# Substitutions in a minibinder against RlpA

The target is the endolytic peptidoglycan transglycosylase RlpA from Pseudomonadota.

Target sequence: MISGARLALFALAAAACVTASGVEARSAVRAQAGVASWYGPGFHGRTTANGERFNTHALTAAHRTLPFGTKVRVTNNSNGRSVVVRINDRGPYAGGRVIDLSNASARSIGLSGLAKVSLARM

Starting binder sequence: DEEEYKARELIFDVKEYAAKFPELSRDERAEIYAAAYELFMEEGLSAEEVMALVKERVKELLA

In silico complex, binder last:
């Protein structure tokens, strides 16, 4: 194991991430498109990044950079259904994914795995 | 996906740890979450190893 090299990689990723993610995410959110997923089972009651408890039945979502409390309309591009969610968490970090939905939010737009979505800040 | 589920568990643990340090900035938190995900998913470190590195990084950021 080369822990020192991985810690250095950690630091380099941090610097690049802070600069690029902040600017691009904010600029793109007005008309952002990308892949959505949902949290999966078993996380109800865990503490989200804004300090509240994750409620799988609430219309909430994770986004990397939008301010907590931001309302976002999420449209499933395959069926045209949409839901308005409140951002209360950070993530996702897998490439190409732009939002992770609560279970209730995903169900309301017929999302059962991964789906292409369009995001519109309210 | 079992590996993605474990990553979500780890990231919740990291978020809870970082919450103990209100002096961390929004950007520093974003760094920690993203790097933890990469170390676990791309570099193949165990959750325990990732948490140890997160703790060291927090120490560095607050020094």

All structures and binding effects here are computed predictions, and none has been measured.

## E9→L

The starting design is our reference, and this variant replaces its helix 1 residue E9, which rests against target F43, with leucine. The resulting binder is predicted to bind far more weakly than the reference.

Leucine still touches F43, although binder K15 loses its packing against target R90. A hydrophobic side chain looks reasonable beside a phenylalanine, but the glutamate's charge or polarity may matter more, perhaps because target R46 is nearby. E9 stays.

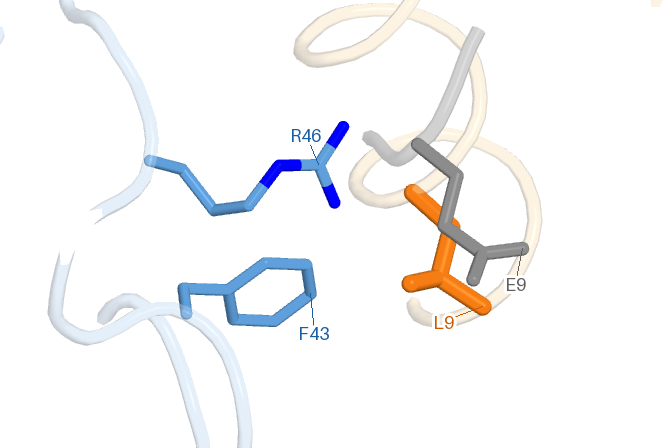
E9→L near target F43 and R46, with the old side chain in gray, the new one in orange and target residues in blue. These views use one predicted model apiece and draw its polar contacts as dashes; only those that persist from model to model count as bonds in the text.

## K15→R

Binder K15, on helix 1, forms a salt bridge with target D89, hydrogen-bonds to the R90 backbone and lies against A49 and R90. For the K15→R variant, predicted binding is much worse.

The binder can no longer be placed reliably on the target. Arginine preserves the charge, so the likely problem is shape: its broad guanidinium group may not fit where lysine's compact amine does.

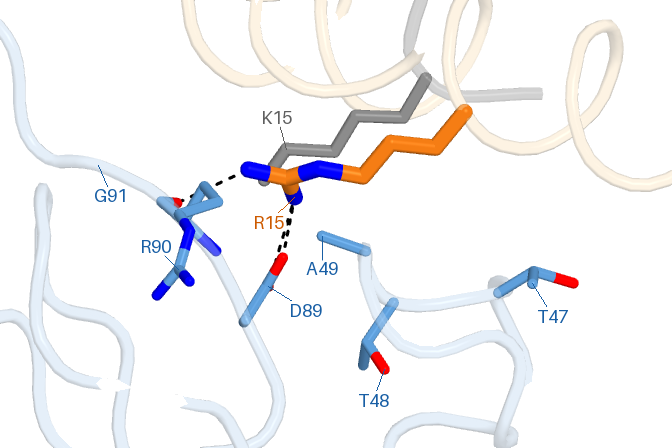
K15→R with target A49, D89, R90 and their neighbors.

## Y37→L

On binder helix 2, Y37 sits against target Y93 and A94. Basically, swapping it for leucine pushes predicted binding sharply downward.

No dependable bound arrangement emerges. Leucine is shorter and has neither a ring nor a polar tip, so hydrophobicity alone seems insufficient along this target loop.

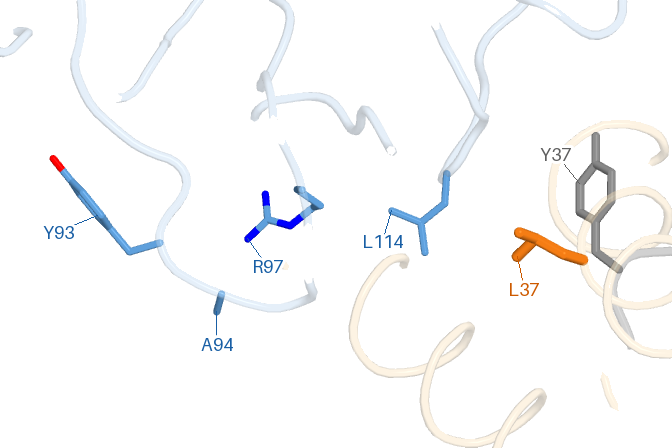
Y37→L with target Y93, A94, R97 and L114.

## Y33→H

This substitution puts histidine in place of binder Y33, a helix 2 residue that contacts target R90 and Y93. The variant is expected to bind far more weakly than the reference.

Its position on the target is uncertain. The smaller, more polar ring probably cannot cover the surface that tyrosine does.

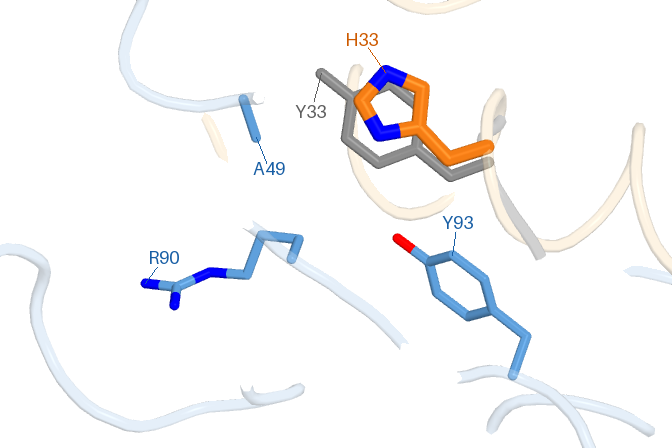
Y33→H with target A49, R90 and Y93.

## R26→D

Binder R26, on helix 2, lies close to a target arginine that happens to be R26 as well. With aspartate here, the modelled interface binds better, and this variant becomes the reference.

D26 only grazes target F68, so the likely benefit is replacing a repulsive positive charge with a negative one near target arginines. Elsewhere, binder Y33, A34 and A35 gain contacts with target A49, C17 and A14, respectively, while binder R8 loses its hydrogen bond to the target W38 backbone.

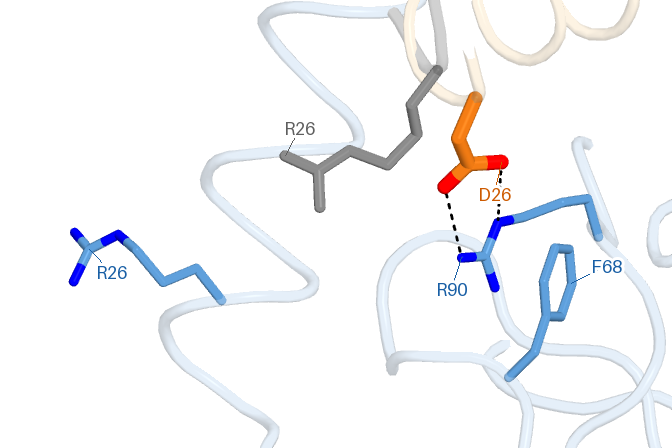
Binder R26→D with target R26, F68 and R90.

## E16→D

Binder E16, on helix 1, forms a salt bridge with target R46, touches T47 and hydrogen-bonds to the T47 backbone. Shortening it to aspartate moves predicted binding essentially nowhere, so the reference keeps E16.

D16 retains the salt bridge but gives up the T47 contacts, and binder V54 loses touch with target F10. This suggests that pairing with R46 is the main job of position 16.

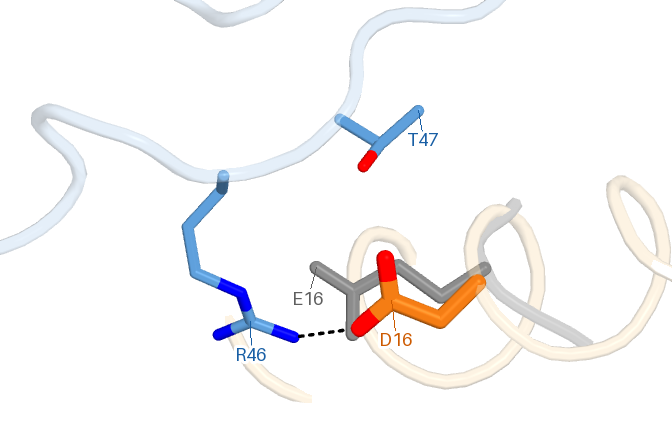
E16→D with target R46 and T47.

## E16→I

Here isoleucine replaces the same binder glutamate, the partner of target R46 and T47. This binder is predicted to bind much more weakly than the reference.

The complex is too uncertain to read contacts from. Isoleucine's side chain can form neither a salt bridge nor a hydrogen bond, and losing the acid beside R46 is the most plausible cause.

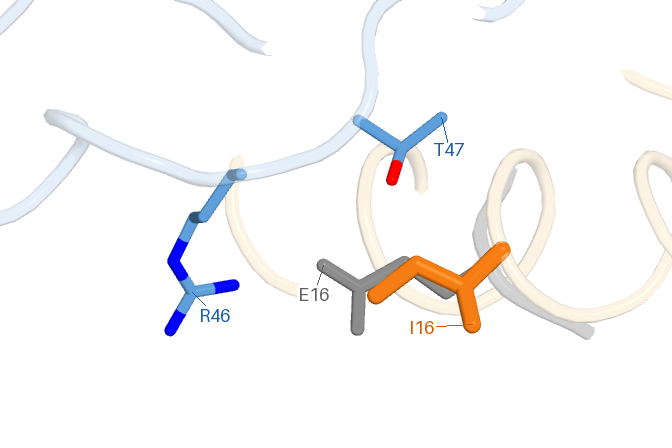
E16→I with target R46 and T47.

## E9→Q

Binder E9, which contacts target F43, changes to its neutral counterpart, glutamine. For this variant, computed binding is worse than for the reference.

Q9 keeps the F43 contact. Binder R8 trades its hydrogen bond to the target Y39 backbone for bonds to S37 and the W38 backbone, while binder E31 and A34 lose contact with target A14 and C17. Glutamine and leucine both reach F43 yet both fall short, which points to a role for the negative charge, though no salt bridge appears to confirm it.

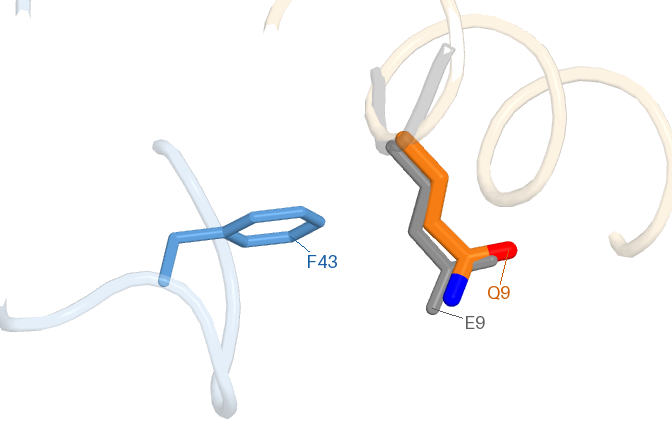
E9→Q with target F43.

## E16→R

This substitution reverses the charge of binder E16, which engages target R46 and T47. In the prediction, it drives binding steeply downward.

There is no trustworthy placement of the binder, but the new arginine would presumably repel R46. The aspartate, isoleucine and arginine results together suggest that this position needs an acid.

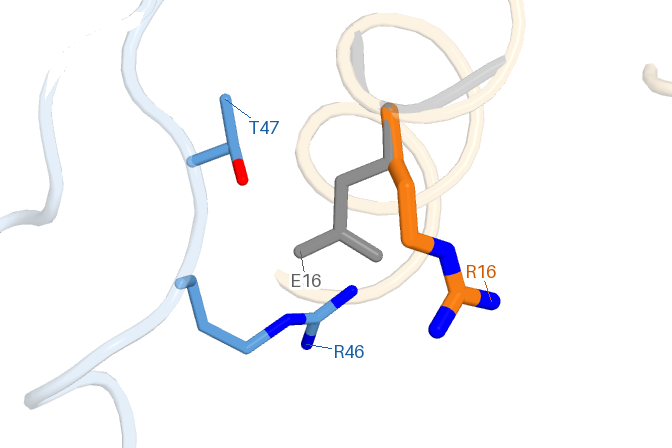
E16→R laid onto the reference's pose, with target R46 and T47.

## F12→Y

Binder F12, on helix 1, nestles among target Y39, F43, R46 and T47, and tyrosine adds a hydroxyl to its ring. This binder is computed to bind far more weakly than the reference.

It finds no well-defined binding mode. The pocket may have no room for the hydroxyl, or may bury it without a suitable hydrogen-bond partner.

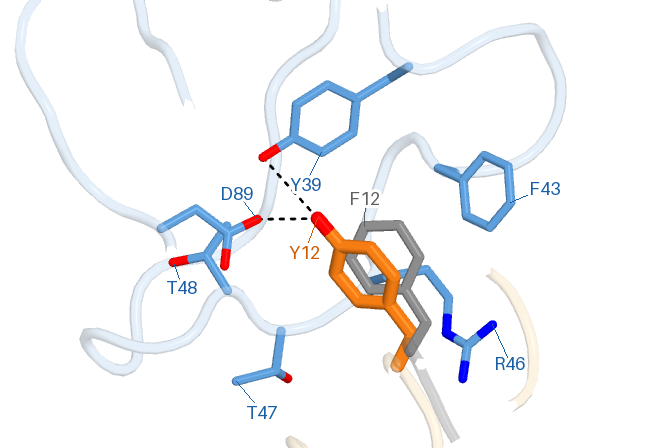
F12→Y with target Y39, F43, R46, T47, T48 and D89.

## K15→Y

In the reference, binder K15 touches target A49, pairs with D89 and hydrogen-bonds to the R90 backbone. For the K15→Y variant, the interface is predicted to bind far worse.

The bound geometry is unresolved. Tyrosine removes the charge and adds bulk, and since arginine also fares poorly, the site appears to want both a positive charge and a slim side chain.

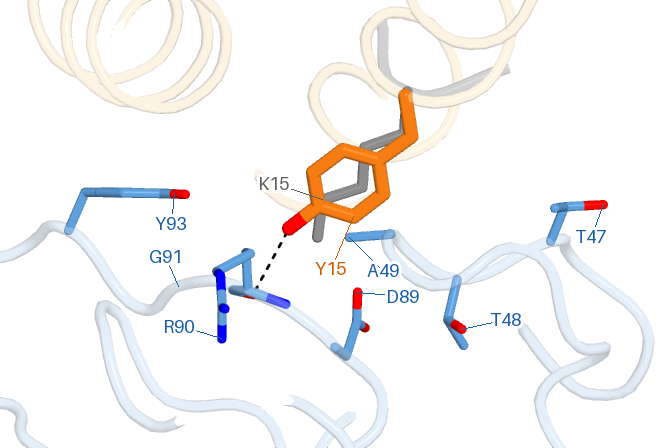
K15→Y with target A49, D89, R90, Y93 and their neighbors.

## Y33→L

Binder Y33 now lies against target A49, R90 and Y93. Basically, putting leucine here sends expected binding a long way down.

L33 reaches only Y93. Binder K15 also loses its hydrogen bond to the target R90 backbone, and binder L39 separates from target L9. As with histidine, a smaller side chain seems unable to span this site, and the gap may unsettle the nearby lysine.

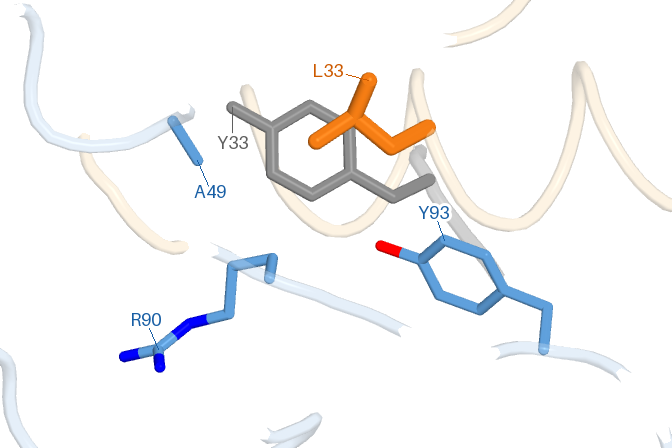
Y33→L with target A49, R90 and Y93.

## Y37→E

Glutamate replaces binder Y37, whose side chain meets target Y93 and A94. This binder is predicted to bind more weakly than the reference.

E37 keeps both contacts, hydrogen-bonds to the backbone of both residues and forms a salt bridge with target R97. Binder F12 and M41 also pick up target F54 and A94, respectively. These gains don't explain the decline. Possibly they cannot repay the loss of the ring and the cost of stripping water from a carboxylate.

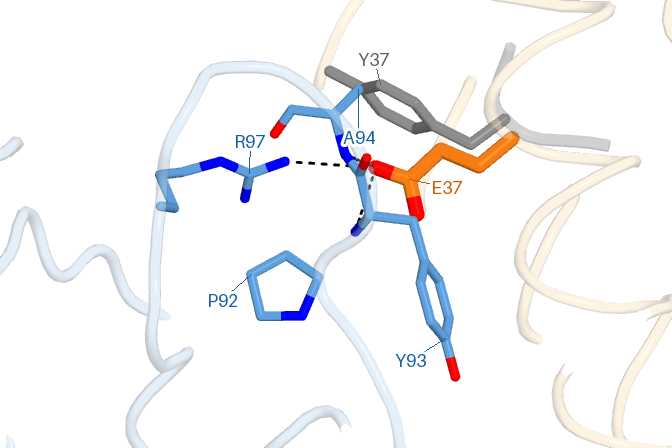
Y37→E with target P92, Y93, A94 and R97.

## A52→F

Binder A52, on helix 3, contacts target I2. For the A52→F variant, modelled binding is about the same, so the reference keeps alanine.

The phenylalanine merely brushes I2. There seems to be no pocket here for the extra bulk to fill.

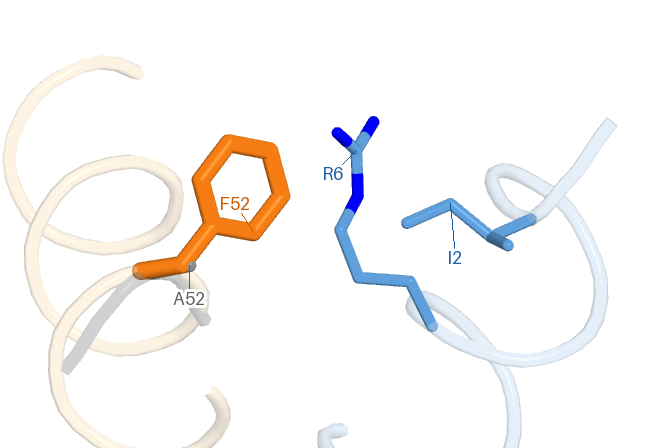
A52→F with target I2 and R6.

## E4→K

Binder E4, early in helix 1, forms a salt bridge with target R97. Switching it to lysine pushes predicted binding strongly downward.

No convincing complex results. The substitution probably turns attraction into repulsion at R97, which already has the positive binder R8 close by.

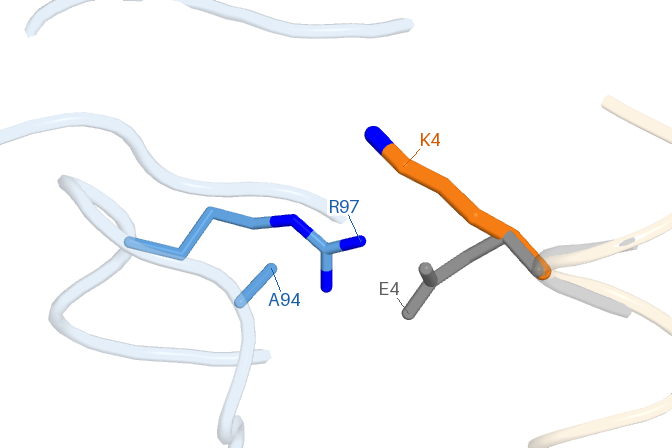
E4→K laid onto the reference's pose, with target A94 and R97.

## A30→G

Binder A30, on helix 2, has no consistent contact with the target, and glycine removes its methyl group. This binder is predicted to bind more strongly than the reference, and the substitution is carried forward.

G30 makes only glancing contact with target Y93, and binder R8 regains its hydrogen bond to the target W38 backbone. Glycine usually costs helix stability, but here it may let the helix settle more comfortably beside Y93. The local contacts alone do not establish that.

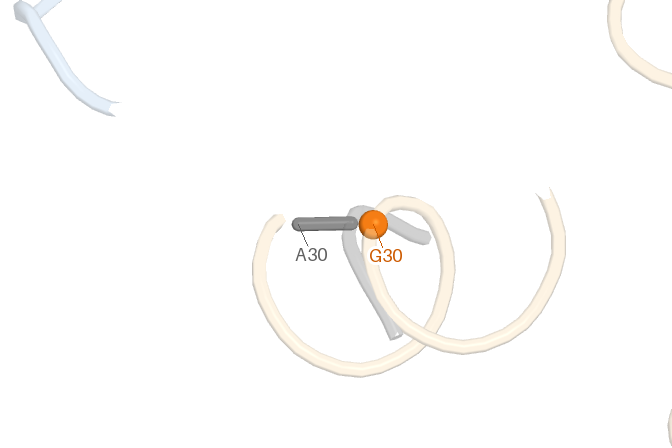
A30→G, with no target residue close enough to be drawn.

## The resulting design

The best design overall carries R26→D and A30→G, and is predicted to bind far better than the starting design, with a confidently modelled interface.

Final binder sequence: DEEEYKARELIFDVKEYAAKFPELSDDERGEIYAAAYELFMEEGLSAEEVMALVKERVKELLA

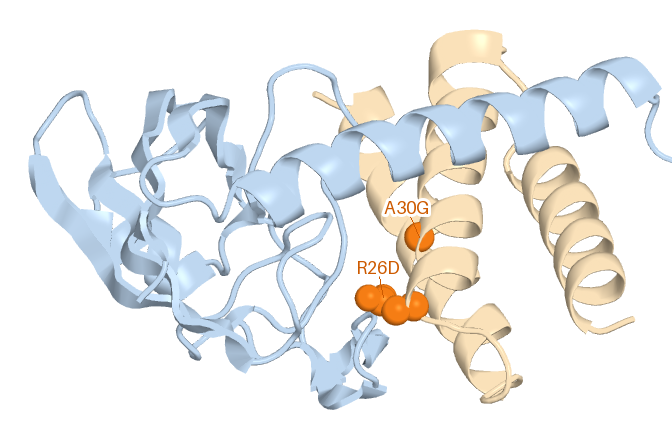
The whole final complex, with the target in pale blue, the binder in pale orange and the substitutions R26→D and A30→G marked by orange spheres.

## What RlpA wants from a binder

On binder helix 1, the predictions favor a phenylalanine surrounded by well-matched charges. F12 sits among target Y39, F43, R46 and T47, while K15 reaches target D89 and the R90 backbone. Acids are favored at binder position 4, facing target R97, and at 16, facing R46, where either glutamate or aspartate serves. Glutamate is also preferred at 9, for less obvious reasons. Binder Y5 contacts target P41 and F43, and binder R8 and D13 pair with target D100 and R46, though none of these binder residues is varied here.

On helix 2, the predictions favor tyrosines at 33 and 37 against the target loop around Y93, glycine at 30, and aspartate at 26, which forms a salt bridge with target R90 in the final model. Binder A35, L39, L53, V54 and R57 gather around target F10, but their importance is untested, and extra bulk at nearby position 52 brings no predicted gain.

For predicted binding, the things to avoid are positive charges at binder positions 4, 16 and 26, neutral replacements for E9 or E16, and smaller side chains at 33 and 37. Even the conservative-looking F12→Y and K15→R carry large predicted penalties, so those sites appear to need the right shape as well as the right chemistry.